# Side-chain requirements of a nanobody interface with a DUF424 protein

The target was a DUF424 domain-containing protein from unclassified archaea: MHGLRRQVPHKNMIFSKTHKSGNELLLSACDSSLIGSKLTNGEGGVIEVSENFYGNTETTPEQLLILIRSATIVNLLGQETIKAAAENKICTPENIITIQGVPHAQIFRIF

The starting binder was a 125-residue nanobody: QVQLVESGGGSVQAGGSLRLSCAASGRTSRLIITAWFRQAPGKERENVAVIFKEGGRTYYAESVKGRFTISRDNAKNTVYLQMNSLKPEDTAVYYCAAKKYLYSWEPTADTFAYWGQGTQVTVSS

Co-folded model of the target and the binder:
Amino acid sequence: MHGLRRQVPHKNMIFSKTHKSGNELLLSACDSSLIGSKLTNGEGGVIEVSENFYGNTETTPEQLLILIRSATIVNLLGQETIKAAAENKICTPENIITIQGVPHAQIFRIF
Amino acid sequence: QVQLVESGGGSVQAGGSLRLSCAASGRTSRLIITAWFRQAPGKERENVAVIFKEGGRTYYAESVKGRFTISRDNAKNTVYLQMNSLKPEDTAVYYCAAKKYLYSWEPTADTFAYWGQGTQVTVSS
């Protein structure tokens, strides 16, 4: 059989949440492994990657793209989340910054 | 490194108008949100108005809707607060604040990284 007892890799999923305020529909999404992390931007601030903002709903890349199409503001954090969006031309290298090694994009759409 | 400098504060009678300016300098290209806050003596800072860099998106506290207008001149890296129909309860130190990241939906003071020194607005009856 299996010569190696199964170490199941932790799957790094995409979590997302939709926030509605007036005419704005913000979609926030991040790699699930980042929830609870604290990131610094090198400018003294601490960014807490919170469930309240990024959610806890597992979201496939296909579902993410559907949600993005209806959103007026898109906030993406993490390698897998950015990869999914970039492969579908939602963001470009110019949109992507790095915070403590973590890629991040913020997209504001005009309709 | 971003520097914010407010100007335009002063004293005015109730019903009057003032226009505040917030000039941003330094590494401003990644700023996404600029906001005005105010703090009356003995009270916490409260958000007054918010403007996004993109799309002309704005938000106002209920207490100032219809009286205050936030606007942006991108060429000058300057945000304005036009304050009309001023009331004595608008008396406060007004602060310009900005941030590069949206990681909380609420525009509370603790989510903003850059702050100006403040400018006093006094509205007498």
């Amino acid at each position: 059989m299996h010569g190696l007892r199964r170490q199941v890799p932790h799957k790094n999923m995409i979590f997302s949440k939709t926030h509605k305020s007036g005419n704005e529909l913000l979609l926030s999404a991040c790699d699930s492994s980042l929830i609870g992390s604290k990131l610094t931007n090198g400018e003294g601030g601490v960014i807490e990657v919170s469930e309240n903002f990024y959610g806890n709903t597992e979201t496939t890349p296909e579902q993410l793209l559907i949600l993005i199409r209806s959103a007026t503001i898109v906030n993406l954090l993490g390698q897998e989340t950015i990869k999914a969006a970039a492969e579908n031309k939602i963001c470009t290298p110019e949109n992507i910054i790095t915070i403590q090694g973590v890629p991040h994009a913020q997209i504001f759409r005009i309709f | 490194q971003v520097q914010l400098v407010e100007s335009g504060g002063g004293s005015v009678q109730a019903g009057g108008s003032l226009r505040l300016s917030c000039a941003a300098s330094g590494r401003t290209s990644r700023l996404i949100i600029t906001a005005w806050f105010r703090q009356a003596p003995g009270k916490e800072r409260e958000n007054v108005a918010v403007i996004f860099k993109e799309g002309g998106r704005t938000y106002y506290a209920e207490s100032v809707k219809g009286r205050f207008t936030i606007s942006r001149d991108n060429a000058k890296n300057t945000v304005y607060l036009q304050m009309n129909s001023l009331k004595p309860e608008d008396t406060a130190v007004y602060y310009c604040a900005a941030k590069k990241y949206l990681y909380s939906w609420e525009p509370t003071a603790d989510t903003f990284a850059y702050w100006g020194q403040g400018t006093q607005v006094t509205v007498s009856s």

Numbering is sequential along each chain, not by an antibody scheme. All structures and outcomes were computed, and none came from an assay.

The site consisted largely of target strands, with hydrophobic residues (Leu26, Ile47, Ile73, Ile97, Ile99, Phe108) bordered by acidic ones (Glu24, Glu43, Glu48). The binder met it with all three complementarity-determining loops, CDR1 to CDR3. Its Ile32, Phe52 and Glu54 lay against target Phe108, and its Arg57 and Lys100 formed salt bridges with target Glu24 and Glu43, respectively.

## 1. Y114K

The predicted affinity of mutant Y114K was far lower than that of the starting design, which was retained. In CDR3, Tyr114 had hydrogen-bonded to target Glu43. Although lysine complements that charge, no reliable binding pose emerged, suggesting that a flexible cation could not replace the aromatic ring.

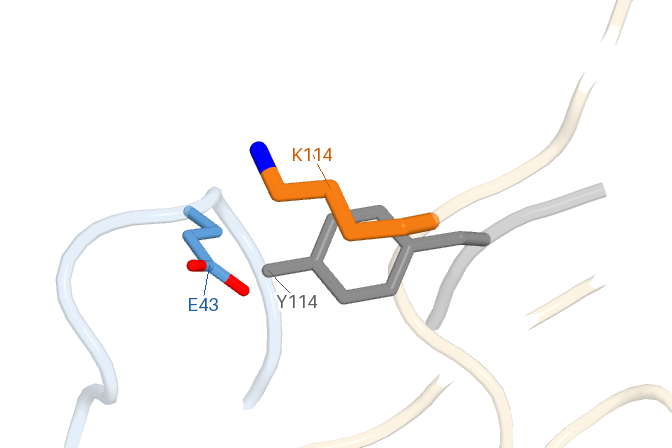
Y114K beside target Glu43, with the old side chain gray, the new one orange and target residues blue. These views use one predicted model apiece and draw its polar contacts as dashes; the text counts only contacts that most of the models share.

## 2. L102S

As for L102S, modelled binding suffered severely. Leu102 of CDR3 had rested on target Leu26, its backbone hydrogen-bonded to target Asn75 and Gln106. The mutant could not be placed confidently, perhaps because serine was too small and polar to cover this hydrophobic surface.

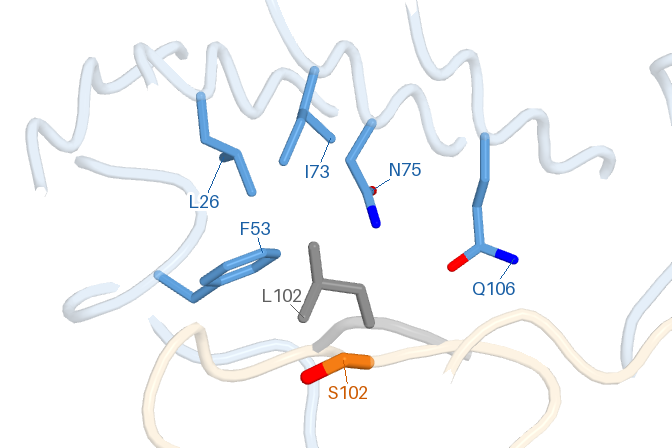
L102S laid onto the earlier pose, with target Leu26, Asn75 and Gln106.

## 3. Y103D

The Y103D mutant was predicted to bind more strongly and became the best design so far. Aspartate kept this CDR3 position's contact with target Ile47 and added a hydrogen bond to the backbone of target Glu48. A short carboxylate suits an exposed backbone amide, which may explain the gain despite the acidic surroundings. Binder Tyr101 also gained contacts with target Asn41 and Gly45, and binder Trp105 with target Glu24, while binder Tyr114 lost its bond to target Glu43.

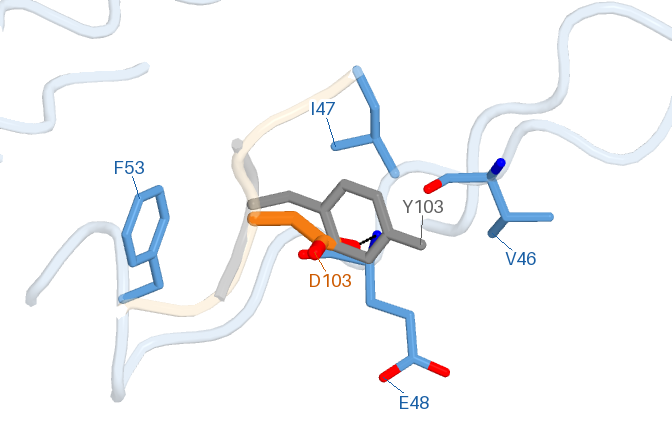
Y103D with target Val46, Ile47, Glu48 and Phe53.

## 4. K100R

Following K100R, the binder was expected to hold the target far less tightly than the Y103D design. Like lysine, arginine at this CDR3 position formed a salt bridge with target Glu43 and a backbone hydrogen bond to target Gln106. Binder Tyr114 even gained a bond to the backbone of target Glu43, so the contacts did not explain the decline.

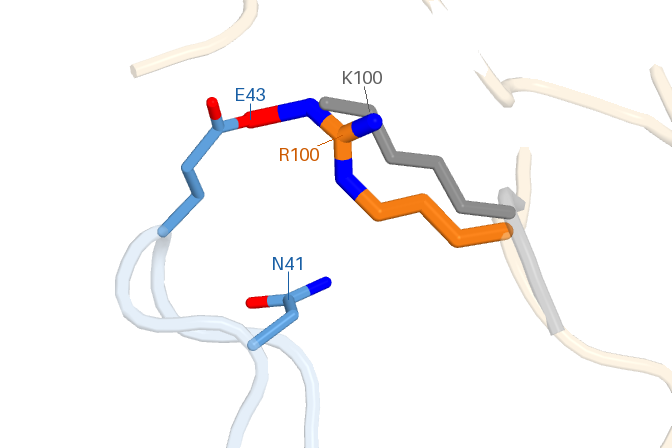
K100R with target Asn41 and Glu43.

## 5. L102E

With L102E, the computed association deteriorated sharply, and no dependable pose was found. Binder Leu102 by now touched both Leu26 and Phe53 of the target. Burying a carboxylate against such residues would be costly, a likely reason for the result.

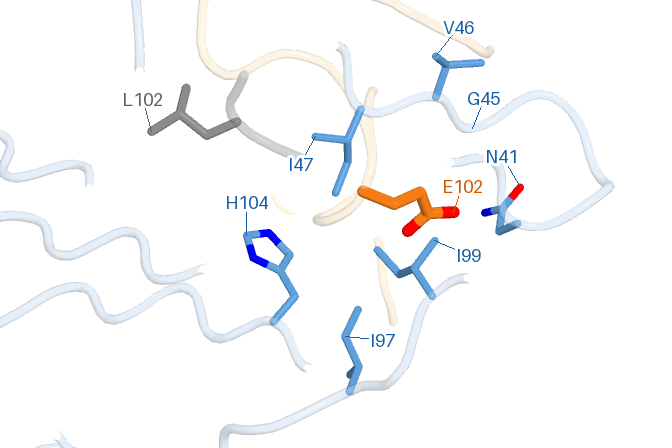
L102E laid onto the earlier pose, with target residues including Ile47, Ile97 and Ile99.

## 6. Y114L

Mutant Y114L had lower predicted affinity than the best design so far. Binder Tyr114 had only grazed target Asn41, Glu43 and Gly45. Leucine made no persistent contact, and binder Tyr101 no longer packed against target Asn41. The ring at 114 may therefore have helped to position its neighbors.

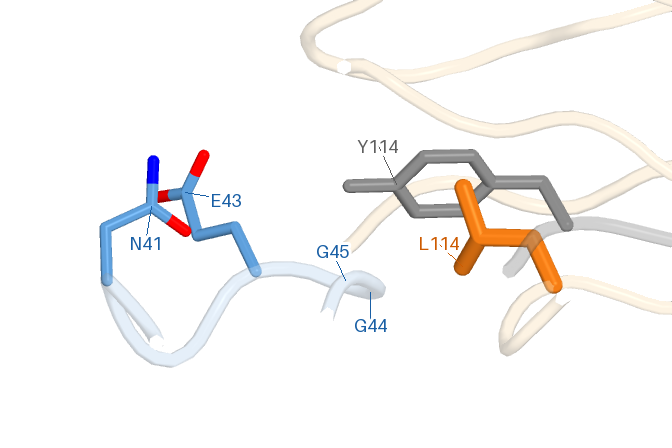
Y114L with target Asn41, Glu43, Gly44 and Gly45.

## 7. Y101V

For Y101V, modelled binding suffered heavily. Tyr101 of CDR3 had spanned target Asn41, Gly45, Ile47, Ile97, Ile99 and His104, hydrogen-bonding to Asn41. Valine reached only Ile47, Ile99 and His104, and binder Asp103 lost its bond to the target backbone. This pocket apparently needed a long ring with a polar tip.

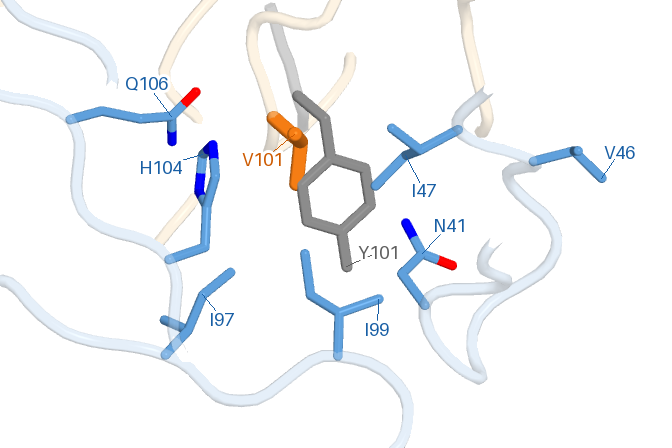
Y101V with target residues including Asn41, Ile47, Ile97, Ile99 and His104.

## 8. S104T

The S104T mutant was predicted to bind less strongly. Serine and threonine at this CDR3 position both just brushed target Phe53, so the contacts offered no explanation. The extra methyl group may have constrained the loop.

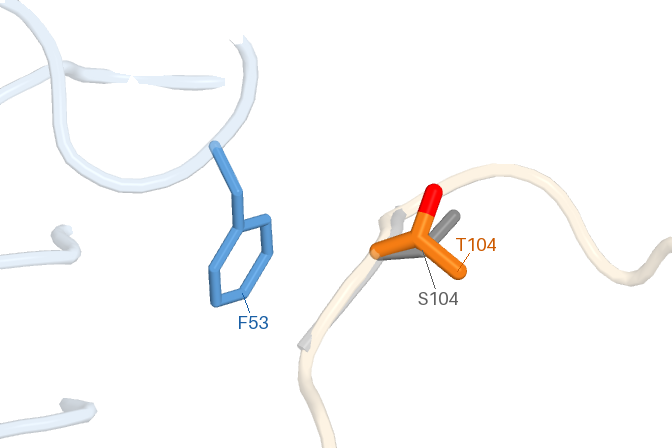
S104T beside target Phe53.

## 9. L102F

Following L102F, the binder was expected to bind much less tightly. Phenylalanine kept the backbone bonds and the contact with target Leu26, but exchanged target Phe53 for Ile73, and binder Asp103 lost its bond to target Glu48. Together with the serine and glutamate mutants, this suggested a requirement for leucine's size and shape as well as its hydrophobicity.

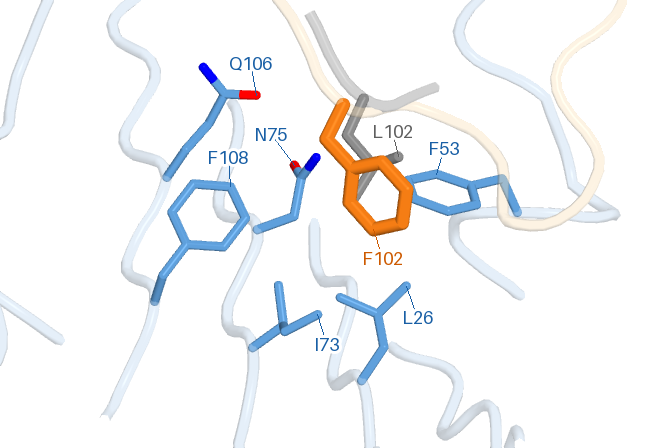
L102F with target residues including Leu26, Phe53 and Ile73.

## 10. E54N

With E54N, the modelled association weakened. Both residues at this CDR2 position lay against target Phe108. However, binder Arg57 lost contact with target Thr72 and Ile73, and binder Tyr101 its packing on target Asn41. The glutamate's charge may have helped to orient the arginine.

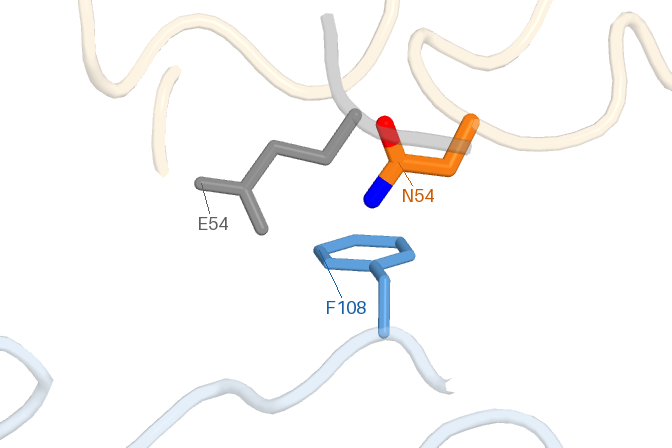
E54N beside target Phe108.

## 11. T58I

Mutant T58I had higher predicted affinity, and the mutation was carried forward alongside Y103D. Neither residue at this CDR2 position touched the target consistently. Any benefit was presumably indirect, perhaps through support of the adjacent binder Arg57.

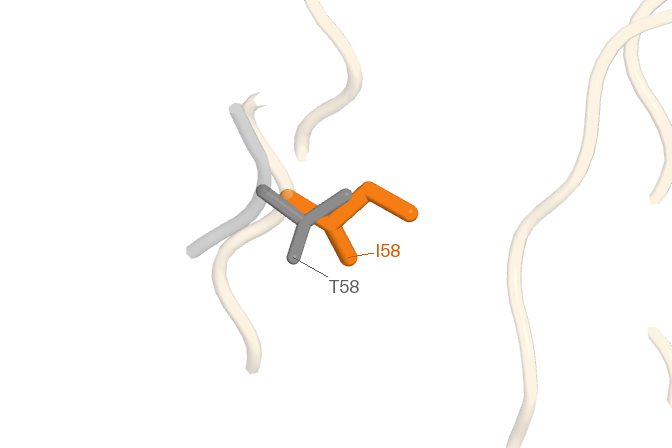
T58I, with no target residue close enough to be drawn.

## 12. K100R

When K100R was repeated on the new background, computed binding again suffered greatly. The salt bridge and backbone bond persisted, and binder Arg27 and Tyr114 gained contacts with target Glu43. However, binder Tyr101 lost target Gly45 and His104, and binder Asp103 lost its bond to target Glu48. The bulkier guanidinium group may have disturbed CDR3, although the earlier mutant had shown no such losses.

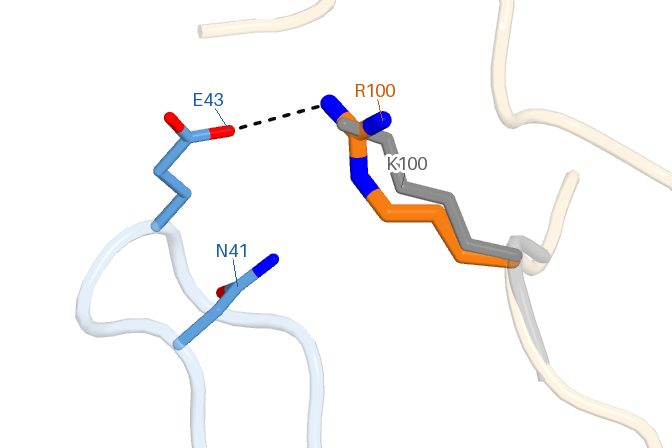
K100R with target Asn41 and Glu43.

## 13. Y59Q

The Y59Q mutant was predicted to bind far less strongly. Tyr59 of CDR2 had hydrogen-bonded to target Glu24, whereas glutamine made no lasting contact. Binder Arg57 also lost its bond to the backbone of target Arg109, and contacts around target Gly45 lapsed. Glutamine can donate hydrogen bonds, but probably lacked the necessary reach and rigidity.

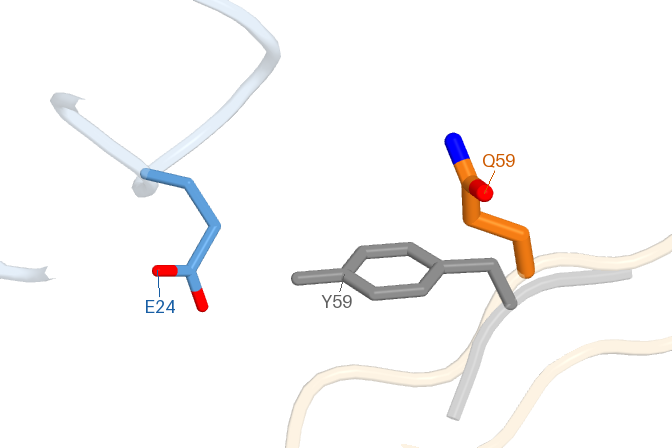
Y59Q beside target Glu24.

## 14. G55L

Following G55L, the binder was expected to bind far less tightly. Gly55 of CDR2 had scarcely met target Ile110, while leucine packed against target Glu24 and Ile73. The added bulk appeared to shift the pose: binder Arg27, Arg30 and Phe52 lost target Glu43, Ile97 and Phe108, respectively, and binder Asp110 approached the like-charged target Glu48. New hydrogen bonds to target His19 and Val46 evidently did not compensate.

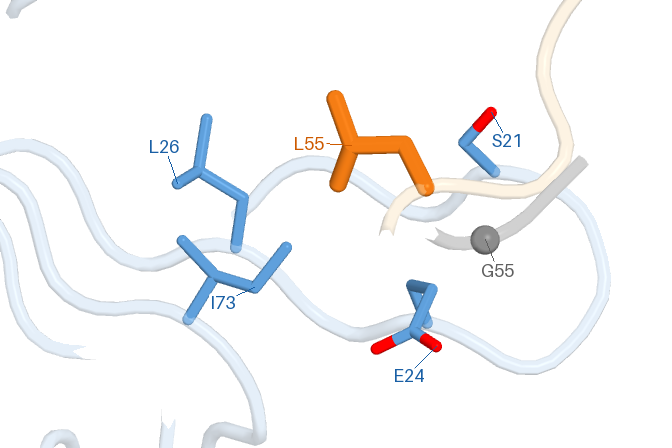
G55L with the old binder laid onto the new pose, showing target Ser21, Glu24, Leu26 and Ile73.

## 15. P107F

With P107F, the modelled association improved, and the mutation joined Y103D and T58I in the best design so far. Neither residue at this CDR3 position made steady target contact, and the salt bridge from binder Arg27 to target Glu43 was lost. The contacts thus left the gain unexplained, though removing proline may have relaxed the loop.

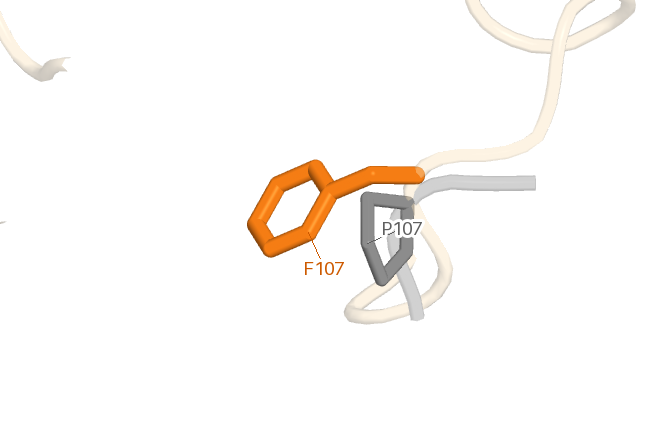
P107F, with no target residue close enough to be drawn.

## 16. R57Q

Mutant R57Q had far lower predicted affinity and no trustworthy pose. Arg57 of CDR2 had paired with target Glu24, packed against target Ile73 and Phe108, and hydrogen-bonded to the backbone of target Thr72 and Arg109. A shorter, neutral glutamine presumably could not sustain this network.

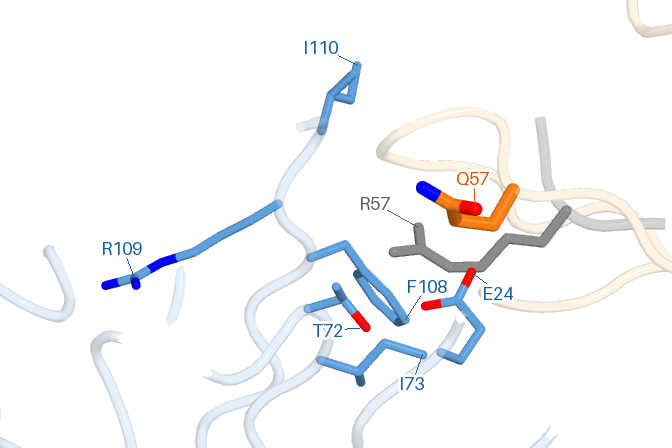
R57Q with target residues including Glu24, Thr72, Ile73, Phe108 and Arg109.

## 17. Y114L

On repeating Y114L, computed binding again suffered, and the mutation was not kept. Binder Tyr114 now hydrogen-bonded to target Asn41. Leucine touched only target Gly44, and binder Tyr101 also lost its bond to target Asn41. As before, tyrosine seemed to support this polar edge of the interface.

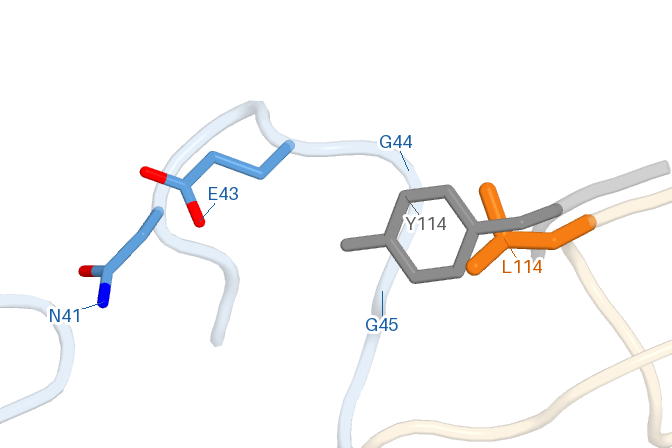
Y114L with target Asn41, Glu43, Gly44 and Gly45.

## The final design and the preferences of the target

The best design overall carried T58I, Y103D and P107F. It had a confidently modelled interface and was predicted to bind far better than the starting nanobody.

Its sequence was: QVQLVESGGGSVQAGGSLRLSCAASGRTSRLIITAWFRQAPGKERENVAVIFKEGGRIYYAESVKGRFTISRDNAKNTVYLQMNSLKPEDTAVYYCAAKKYLDSWEFTADTFAYWGQGTQVTVSS

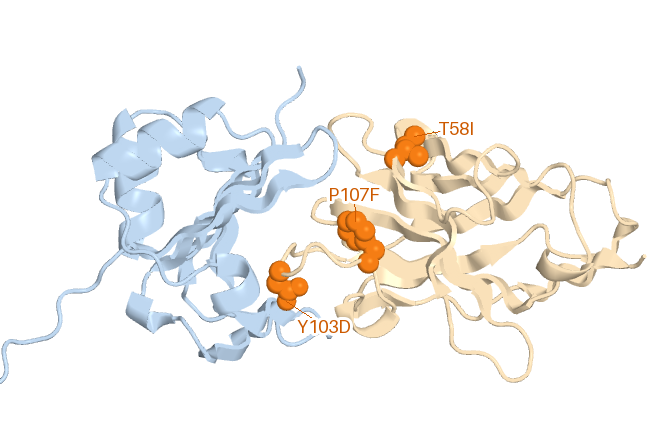
The final complex, with the target pale blue, the binder pale orange and the side chains that differ from the start as orange spheres.

The predictions favored an interface carried by two binder loops. In CDR3, they called for lysine at 100 against target Glu43, tyrosine at 101 across target Asn41, Ile47 and Ile99, leucine at 102 on target Leu26 and Phe53, and aspartate at 103 facing the backbone of target Glu48. Binder Tyr114 supported the edge near target Asn41, while binder Trp105, which was never mutated, covered target Ser21, Leu26 and Ile73. In CDR2, they favored arginine at 57 and tyrosine at 59, both engaging target Glu24, with glutamate at 54 beside target Phe108. Away from the contact surface, isoleucine at 58 and phenylalanine at 107 were preferred for uncertain reasons.

The predictions argued against polar or aromatic replacements for binder Leu102, added bulk at binder positions 55, 100 and 104, and loss of the rings at 59, 101 and 114. At this site, matching charge or hydrophobicity appeared insufficient unless the side chain's length and shape also fitted.